Side-chain substitutions in a minibinder against bacterial MsrA

The surface we are looking at belongs to bacterial peptide methionine sulfoxide reductase MsrA, an enzyme that repairs oxidized methionine. The patch covered by our 74-residue helical minibinder combined tryptophan and tyrosine rings with a loop presenting proline, aspartate and valine side by side. Everything I describe, structures and binding effects alike, was computed rather than measured.

Here is the target: MSEIAVFGAGCFWGVEERFRTLSGVNSTEVGYCGGNLPNPSYKEVCTGTTDHAEVVKIDFNPRDITYRELLDIFFRSHNPTTLNRQGPDVGTQYRSVVFYSTEEQKVIAEEVLKEQQESGRFDLPIVTQIVELNNYFAAEEYHQKYLYKKGVTSCGL

And here is the starting design: ETRKRRVLRTLRDLGYDNFRPGDQEPYDRLMYNARNFLLAEGFPDLAREVFNALEYNPFEDFDEFDRYLRRLAR

Co-folded model of the target and the binder:
Amino acid sequence: MSEIAVFGAGCFWGVEERFRTLSGVNSTEVGYCGGNLPNPSYKEVCTGTTDHAEVVKIDFNPRDITYRELLDIFFRSHNPTTLNRQGPDVGTQYRSVVFYSTEEQKVIAEEVLKEQQESGRFDLPIVTQIVELNNYFAAEEYHQKYLYKKGVTSCGL
Amino acid sequence: ETRKRRVLRTLRDLGYDNFRPGDQEPYDRLMYNARNFLLAEGFPDLAREVFNALEYNPFEDFDEFDRYLRRLAR
């Protein structure tokens, strides 16, 4: 059984690693989503001119981990209060965003956002966008599981 | 000037994270993120200078980039 979640929370290298190892996550893929340029390259997205977000696409088993649980992890793992940036990474490609696939996902995302805003955890308003999934393109193989592969290949070579 | 030194320290951290021998993708990330960060922090002339320097790509390694940033901070 599988369902798809698509989140942007800054540089997708670290975002993928956060979700890749979770019990109930079947696989992850990093990509570009929500912009106007079809089939973009990493360099094109880096310019900040394509309106694509860097995202992780998460294939998960909802019997083992719920969409709500994934959203809780999402909000805990980045700063959702900074418009079009994540720390020093500035641009629309680094925006906090949830790309929903179904009306049910949209409703859950809106509920979790409200709960997070009301929790007192954040000193500033949450600016996370909740938008319909559109224009998703897988990133180059170089970027897939970047931190995992770097850890395997980081033996001093 | 104190704020200038803080933003250049952030660029040093970006450089440390992204200089990888033989890897163009982290270098592309560094080049554009440094510019966009400096623009956002209110340093447009510095953003142009750093972007042009990175685009020319004279740096053999992170230590050369770090020395360059230290010179800019003076």

The binder's second helix made most of the contacts. Its Arg29 lay against target Cys11, Trp13 and Tyr42 and formed a salt bridge with Asp89. One turn along, binder Asn33 hydrogen-bonded to target Asp89 and Tyr94. To one side, binder Asp23, Glu25 and Pro26 met the aromatic residues around target Tyr142; to the other, binder Leu14, Phe37 and Ala40 covered target Pro88 and Val90. This was our first working design, meaning the best so far, from which each variant was made and against which it was judged.

1. For the asparagine 33 to arginine variant, the predicted strength of binding shrank sharply. Arginine formed a salt bridge with target Asp89, which sounds attractive, but it gave up the hydrogen bonds that asparagine had made to Asp89 and Tyr94, along with the contact against that tyrosine. I infer that a short amide fitting both partners was worth more here than an opposite charge. The starting design stayed.

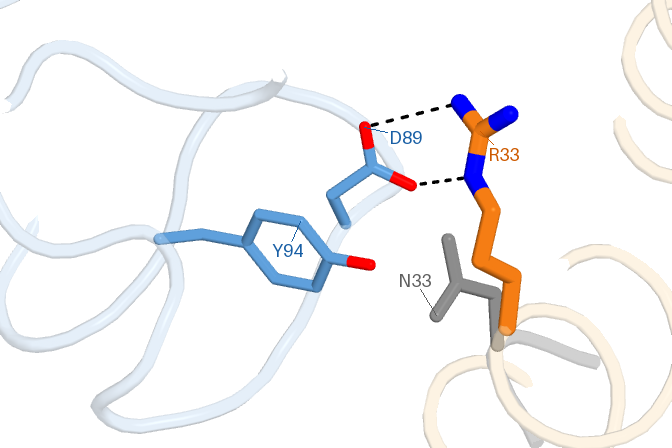
Binder asparagine 33 to arginine beside target Asp89 and Tyr94, with the old side chain in gray, the new one in orange and target residues in blue. Dashes in these pictures mark polar contacts in a single prediction; the text follows the consensus of the predictions, so the two can differ.

2. Leucine 14 to isoleucine, with asparagine 36 to tyrosine: the predicted call was far worse. Binder Leu14 had rested on target Pro88, and binder Asn36 on target Val90. The variant could not be placed reliably on the target, so we have no new contacts to explain the loss or to separate the two substitutions.

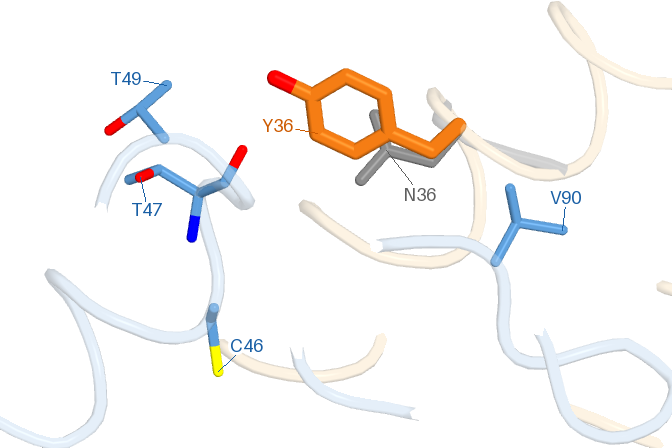
Binder asparagine 36 to tyrosine, with the variant laid onto the earlier pose, near target Cys46, Thr47, Thr49 and Val90.

3. Against the working design, the variant with glutamate 25 to tryptophan and asparagine 33 to methionine lost heavily on predicted affinity. Tryptophan kept the glutamate's contacts with target Tyr42, Tyr142 and His143 and added Glu140. Methionine, however, only grazed target Pro88 and Asp89, and it had no amide to replace the hydrogen bonds. That made position 33 the likelier culprit, although neither substitution was tested alone.

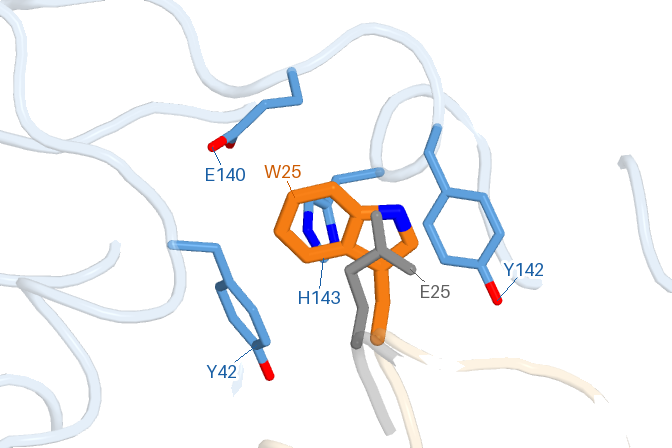
Binder glutamate 25 to tryptophan among target Tyr42, Glu140, Tyr142 and His143.

4. Next to the working design, the asparagine 33 to tryptophan variant was predicted to bind the target far worse. No dependable binding arrangement emerged. A bulky indole was probably a poor fit where the small amide had linked target Asp89 and Tyr94.

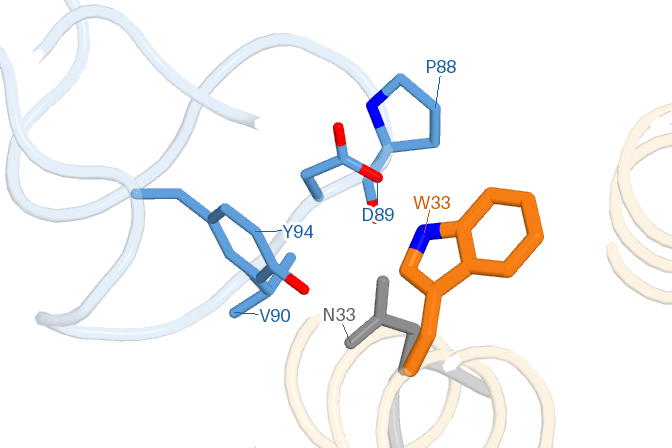
Binder asparagine 33 to tryptophan near target Pro88, Asp89, Val90 and Tyr94.

5. Computed affinity following aspartate 23 to glutamate and glutamate 25 to arginine turned out lower. Binder residue 23 traded its hydrogen bond to target Tyr142 for a backbone hydrogen bond to Tyr146 and contact with Val152. Binder Arg25 lay against target Trp13, leaving Tyr42, Tyr142 and His143, while binder Arg29 lost touch with Trp13. New backbone hydrogen bonds from binder Gln24 apparently did not pay for the rearrangement.

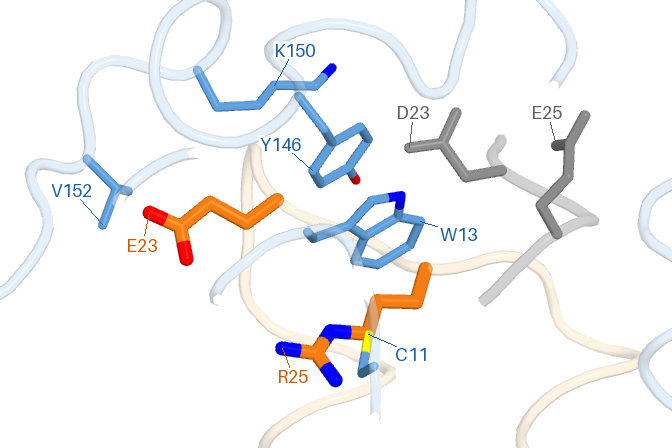
Binder glutamate 25 to arginine and aspartate 23 to glutamate, with the old binder laid onto the new pose, near target Trp13, Tyr146 and Val152.

6. For the variant with arginine 29 to methionine and asparagine 33 to lysine, modelled binding strength fell steeply, and its position on the target was uncertain. Both side chains that had engaged target Asp89 were replaced at once. Offering a positive charge one turn along the helix seemed to be no substitute.

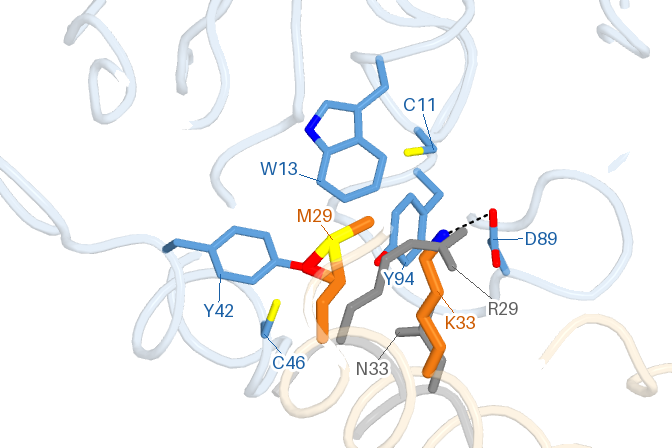
Binder arginine 29 to methionine and asparagine 33 to lysine near target Cys11, Trp13, Asp89 and Tyr94.

7. Arginine 29 to histidine: the computed call was worse. Histidine still touched target Cys11, reached Tyr94, and hydrogen-bonded to Tyr42 and Asp89. But the salt bridge and the Trp13 contact were gone, and binder Asn33 lost its own bond to Asp89. A shorter, mostly neutral ring seemed able to do only part of arginine's job.

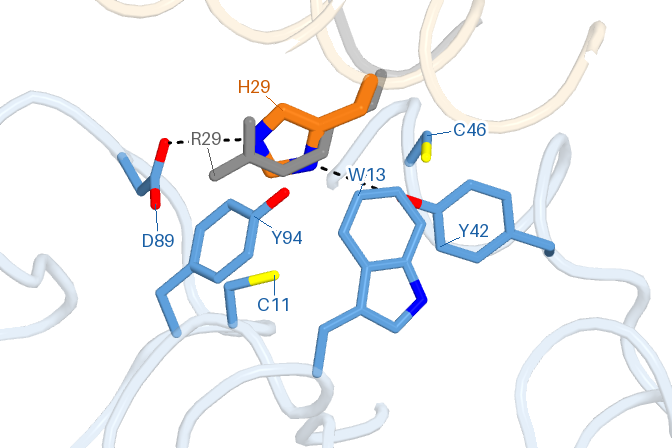
Binder arginine 29 to histidine among target Cys11, Trp13, Tyr42, Asp89 and Tyr94.

8. Against the working design, the variant with arginine 20 to aspartate and tyrosine 32 to aspartate lost badly on expected affinity. Binder Arg20 had sat near the like charge of target Lys150, so an acid there might have helped. Binder Tyr32, though, had spread across target Lys43, Cys46 and Thr47, a surface that a small carboxylate would cover poorly. With no reliable model of this complex, that explanation remained tentative.

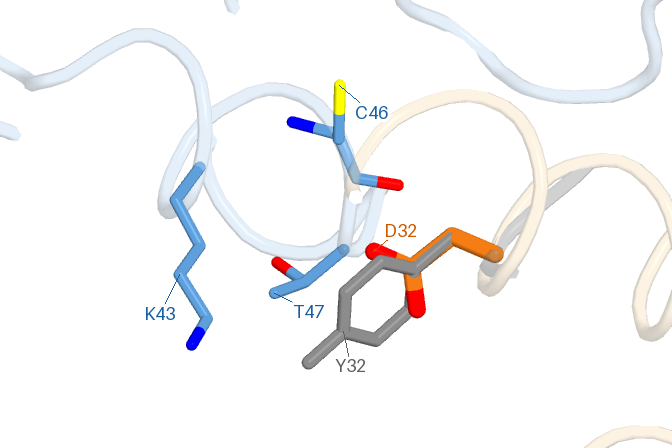
Binder tyrosine 32 to aspartate beside target Lys43, Cys46 and Thr47.

9. Next to the working design, the variant with arginine 35 to leucine and phenylalanine 37 to tryptophan was predicted to bind much more weakly. Leucine lost the arginine's faint contact with target Thr47, and tryptophan sat on target Val90 where phenylalanine had covered Pro88. The whole binder shifted, bringing its Asn18 to target Pro88 and Asp89 and taking its Asp23 off Tyr142. The larger ring may have driven this, but it was not tested alone.

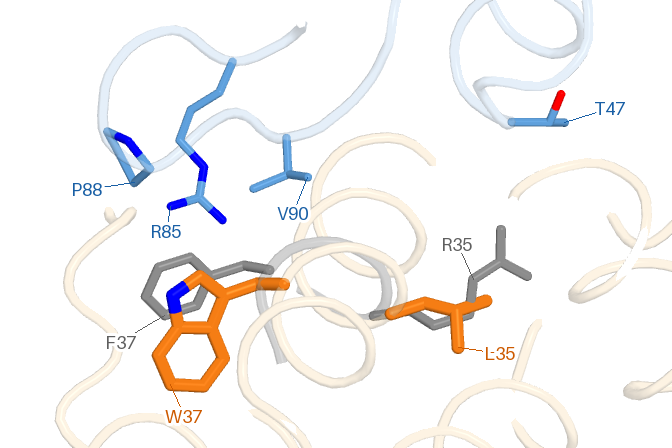
Binder phenylalanine 37 to tryptophan and arginine 35 to leucine near target Thr47, Arg85, Pro88 and Val90.

10. Predicted affinity following asparagine 33 to glutamate turned out far lower, with no trustworthy placement of the binder. Glutamate could not donate hydrogen bonds as the amide could, and it presumably brought a negative charge close to target Asp89.

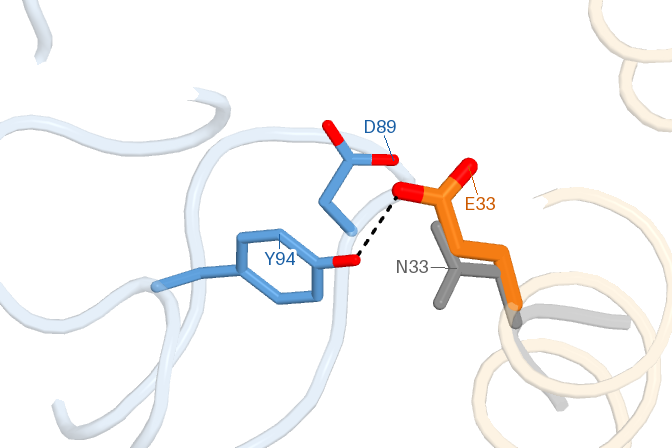
Binder asparagine 33 to glutamate beside target Asp89 and Tyr94.

11. For the variant with glutamate 25 to aspartate and arginine 29 to glutamine, computed binding strength shrank greatly. The complex was again too uncertain to read. Both side chains became shorter, and glutamine lacked the charge for a salt bridge with target Asp89, so either could have contributed. The working design was still the starting sequence.

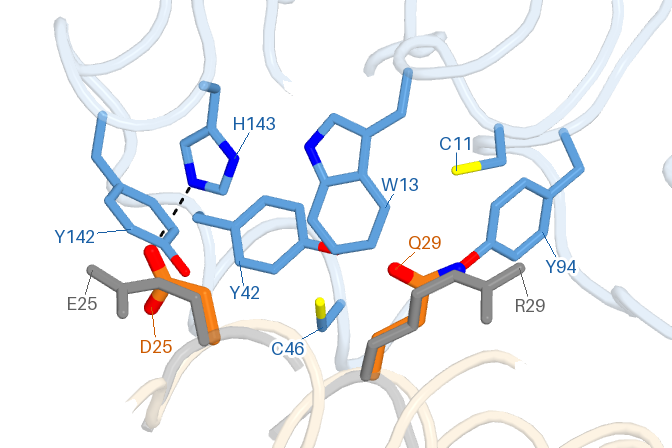
Binder arginine 29 to glutamine and glutamate 25 to aspartate near target Cys11, Trp13, Tyr42, Tyr142 and His143.

12. Proline 21 to leucine: the predicted call was better. Proline had made no lasting contact, whereas leucine settled against target Trp13 and Tyr146, and its backbone hydrogen-bonded to Lys150. Binder Asp23 gained a hydrogen bond to target Tyr146, and binder Arg20 left the like charge of Lys150 to bond with the backbone of target Ser154. Covering aromatic surface with a hydrophobic side chain, together with these adjustments, plausibly outweighed the contacts lost by binder Pro26 and Asn36. This variant became the working design.

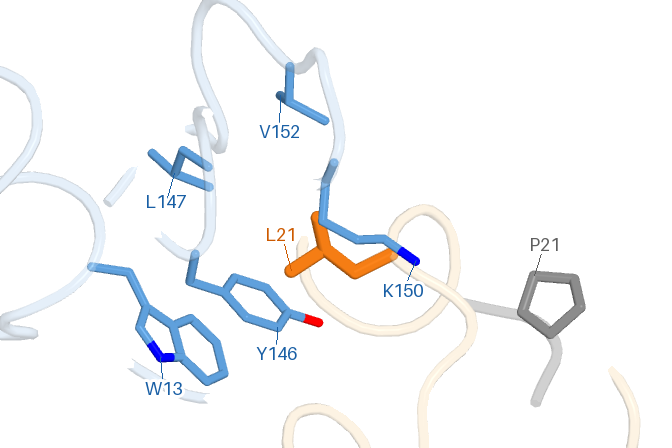
Binder proline 21 to leucine, with the old binder laid onto the new pose, near target Trp13, Tyr146 and Lys150.

13. Against that new working design, the arginine 29 to leucine variant lost by a wide margin on modelled affinity. Arginine had touched target Cys11, Trp13, Tyr42 and Leu157 while pairing with Asp89. Leucine kept only Trp13, which suggested that this site needed reach and polarity as well as hydrophobic contact.

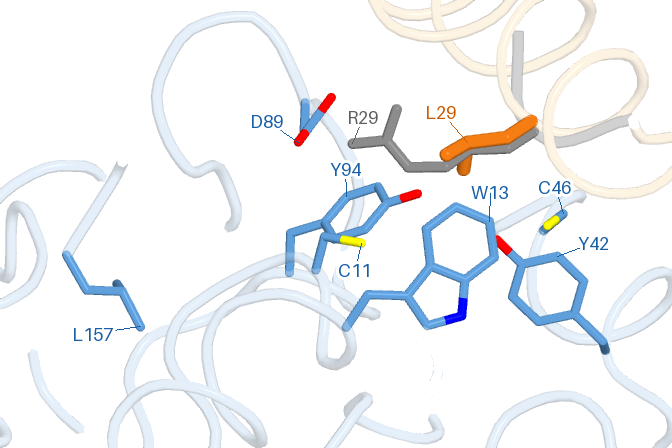
Binder arginine 29 to leucine among target Cys11, Trp13, Tyr42, Asp89 and Leu157.

14. Next to the working design, the variant with leucine 14 to arginine and aspartate 17 to isoleucine was predicted to bind about equally well. Binder Arg14 kept the contact with target Pro88 and gained a salt bridge to Asp89, while binder Ile17 sat more firmly on target Cys155 and Gly156. Meanwhile binder Arg29 lost its bridge to Asp89, Leu21 left target Trp13, and Arg20 released target Ser154. Gains and losses appeared to cancel, and neither substitution was kept.

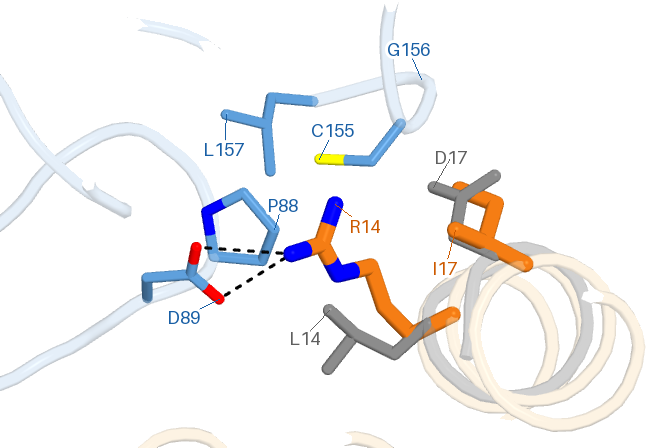
Binder leucine 14 to arginine and aspartate 17 to isoleucine near target Pro88, Asp89, Cys155 and Gly156.

15. Computed affinity following glutamate 25 to proline and proline 26 to alanine turned out higher. Where glutamate had touched target Tyr42, Tyr142 and His143, the new proline lay against Trp13 and Tyr142, and alanine preserved the old proline's contact with Trp13. Binder Asp23 closed onto target Tyr146 and binder Asn36 bonded to the backbone of target Cys46, although binder Arg20 and Tyr32 let go of target Ser154 and Lys43, respectively. Proline suits both the start of a helix and an aromatic neighbor, which may explain the gain, but the credit belonged to the pair. Both joined Leu21 in the working design.

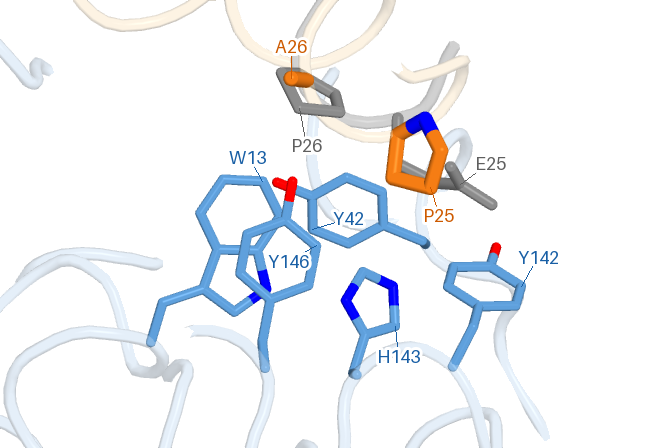
Binder glutamate 25 to proline and proline 26 to alanine among target Trp13, Tyr42, Tyr142, His143 and Tyr146.

16. For the variant with tyrosine 16 to arginine and alanine 47 to glycine, predicted binding strength persisted at about the same level. Neither position held a consistent contact with the target, before or after. A salt bridge appeared between binder Glu41 and target Arg85 without evident benefit, and the working design stayed as it was.

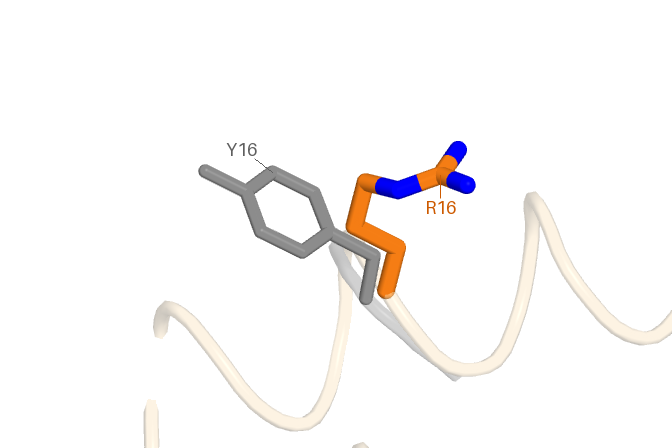
Binder tyrosine 16 to arginine, with no target residue close enough to be drawn.

17. Phenylalanine 37 to tyrosine, with arginine 48 to glutamine: the modelled call was no real difference. Tyrosine covered target Pro88 as phenylalanine had, and binder position 48 stayed out of the interface. The shared ring probably did the work, and these substitutions were not carried forward.

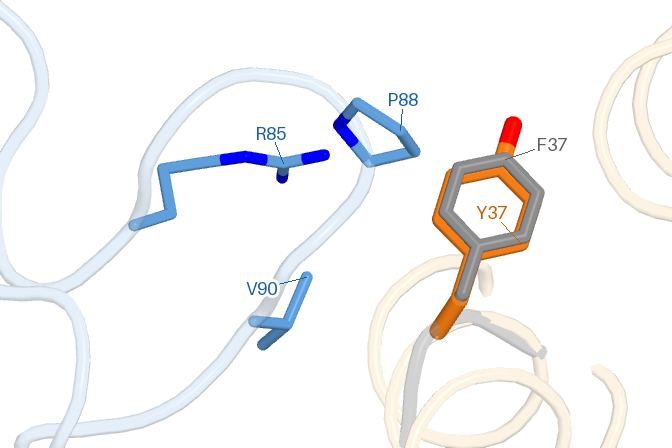
Binder phenylalanine 37 to tyrosine near target Arg85, Pro88 and Val90.

18. Against the working design, the variant with arginine 29 to tyrosine and tyrosine 32 to isoleucine lost heavily on predicted affinity. Binder Tyr29 still met target Cys11 and Trp13, but offered Asp89 a hydrogen bond in place of a salt bridge. Binder Ile32 held target Cys46 and lost Thr47. The disturbance seemed to spread, since binder Leu21 left target Trp13, Asp28 left target Lys43, and Asn33 lost its bond to target Asp89.

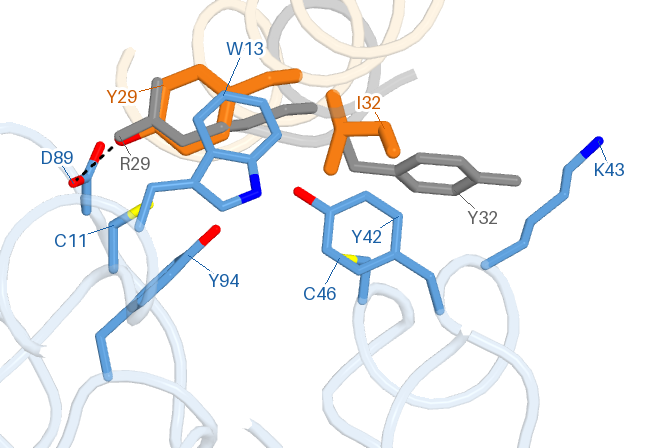
Binder arginine 29 to tyrosine and tyrosine 32 to isoleucine near target Cys11, Trp13, Lys43, Cys46 and Asp89.

The best design overall therefore carried proline 21 to leucine, glutamate 25 to proline and proline 26 to alanine. It was predicted to bind far better than the start, and its interface was modelled with confidence.

Here is its sequence: ETRKRRVLRTLRDLGYDNFRLGDQPAYDRLMYNARNFLLAEGFPDLAREVFNALEYNPFEDFDEFDRYLRRLAR

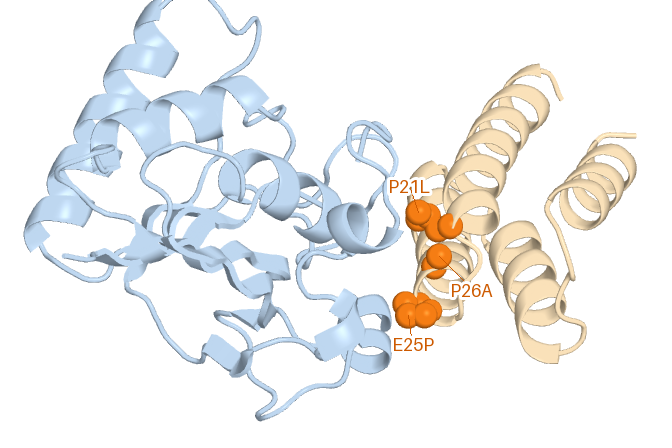
The whole final complex, with the target in pale blue, the binder in pale orange and the side chains that differ from the start as orange spheres.

So what did this target want from a binder? At the center, the predictions favored arginine at 29, lying against target Cys11 and Trp13 while pairing with Asp89, and asparagine at 33, linking target Asp89 and Tyr94. Every variant that replaced either was predicted to bind worse, which argued against longer or bulkier side chains at 33, whatever their charge, and against neutral ones at 29.

Around that polar center, the predictions favored nonpolar cover for the target's rings: leucine at 21 against Trp13 and Tyr146, and the compact pair of proline 25 and alanine 26 by Trp13 and Tyr142. On the less direct evidence of paired substitutions, they also favored tyrosine at 32 over target Cys46 and Thr47, avoiding aspartate or isoleucine there, and phenylalanine or tyrosine at 37 over target Pro88, avoiding the larger tryptophan.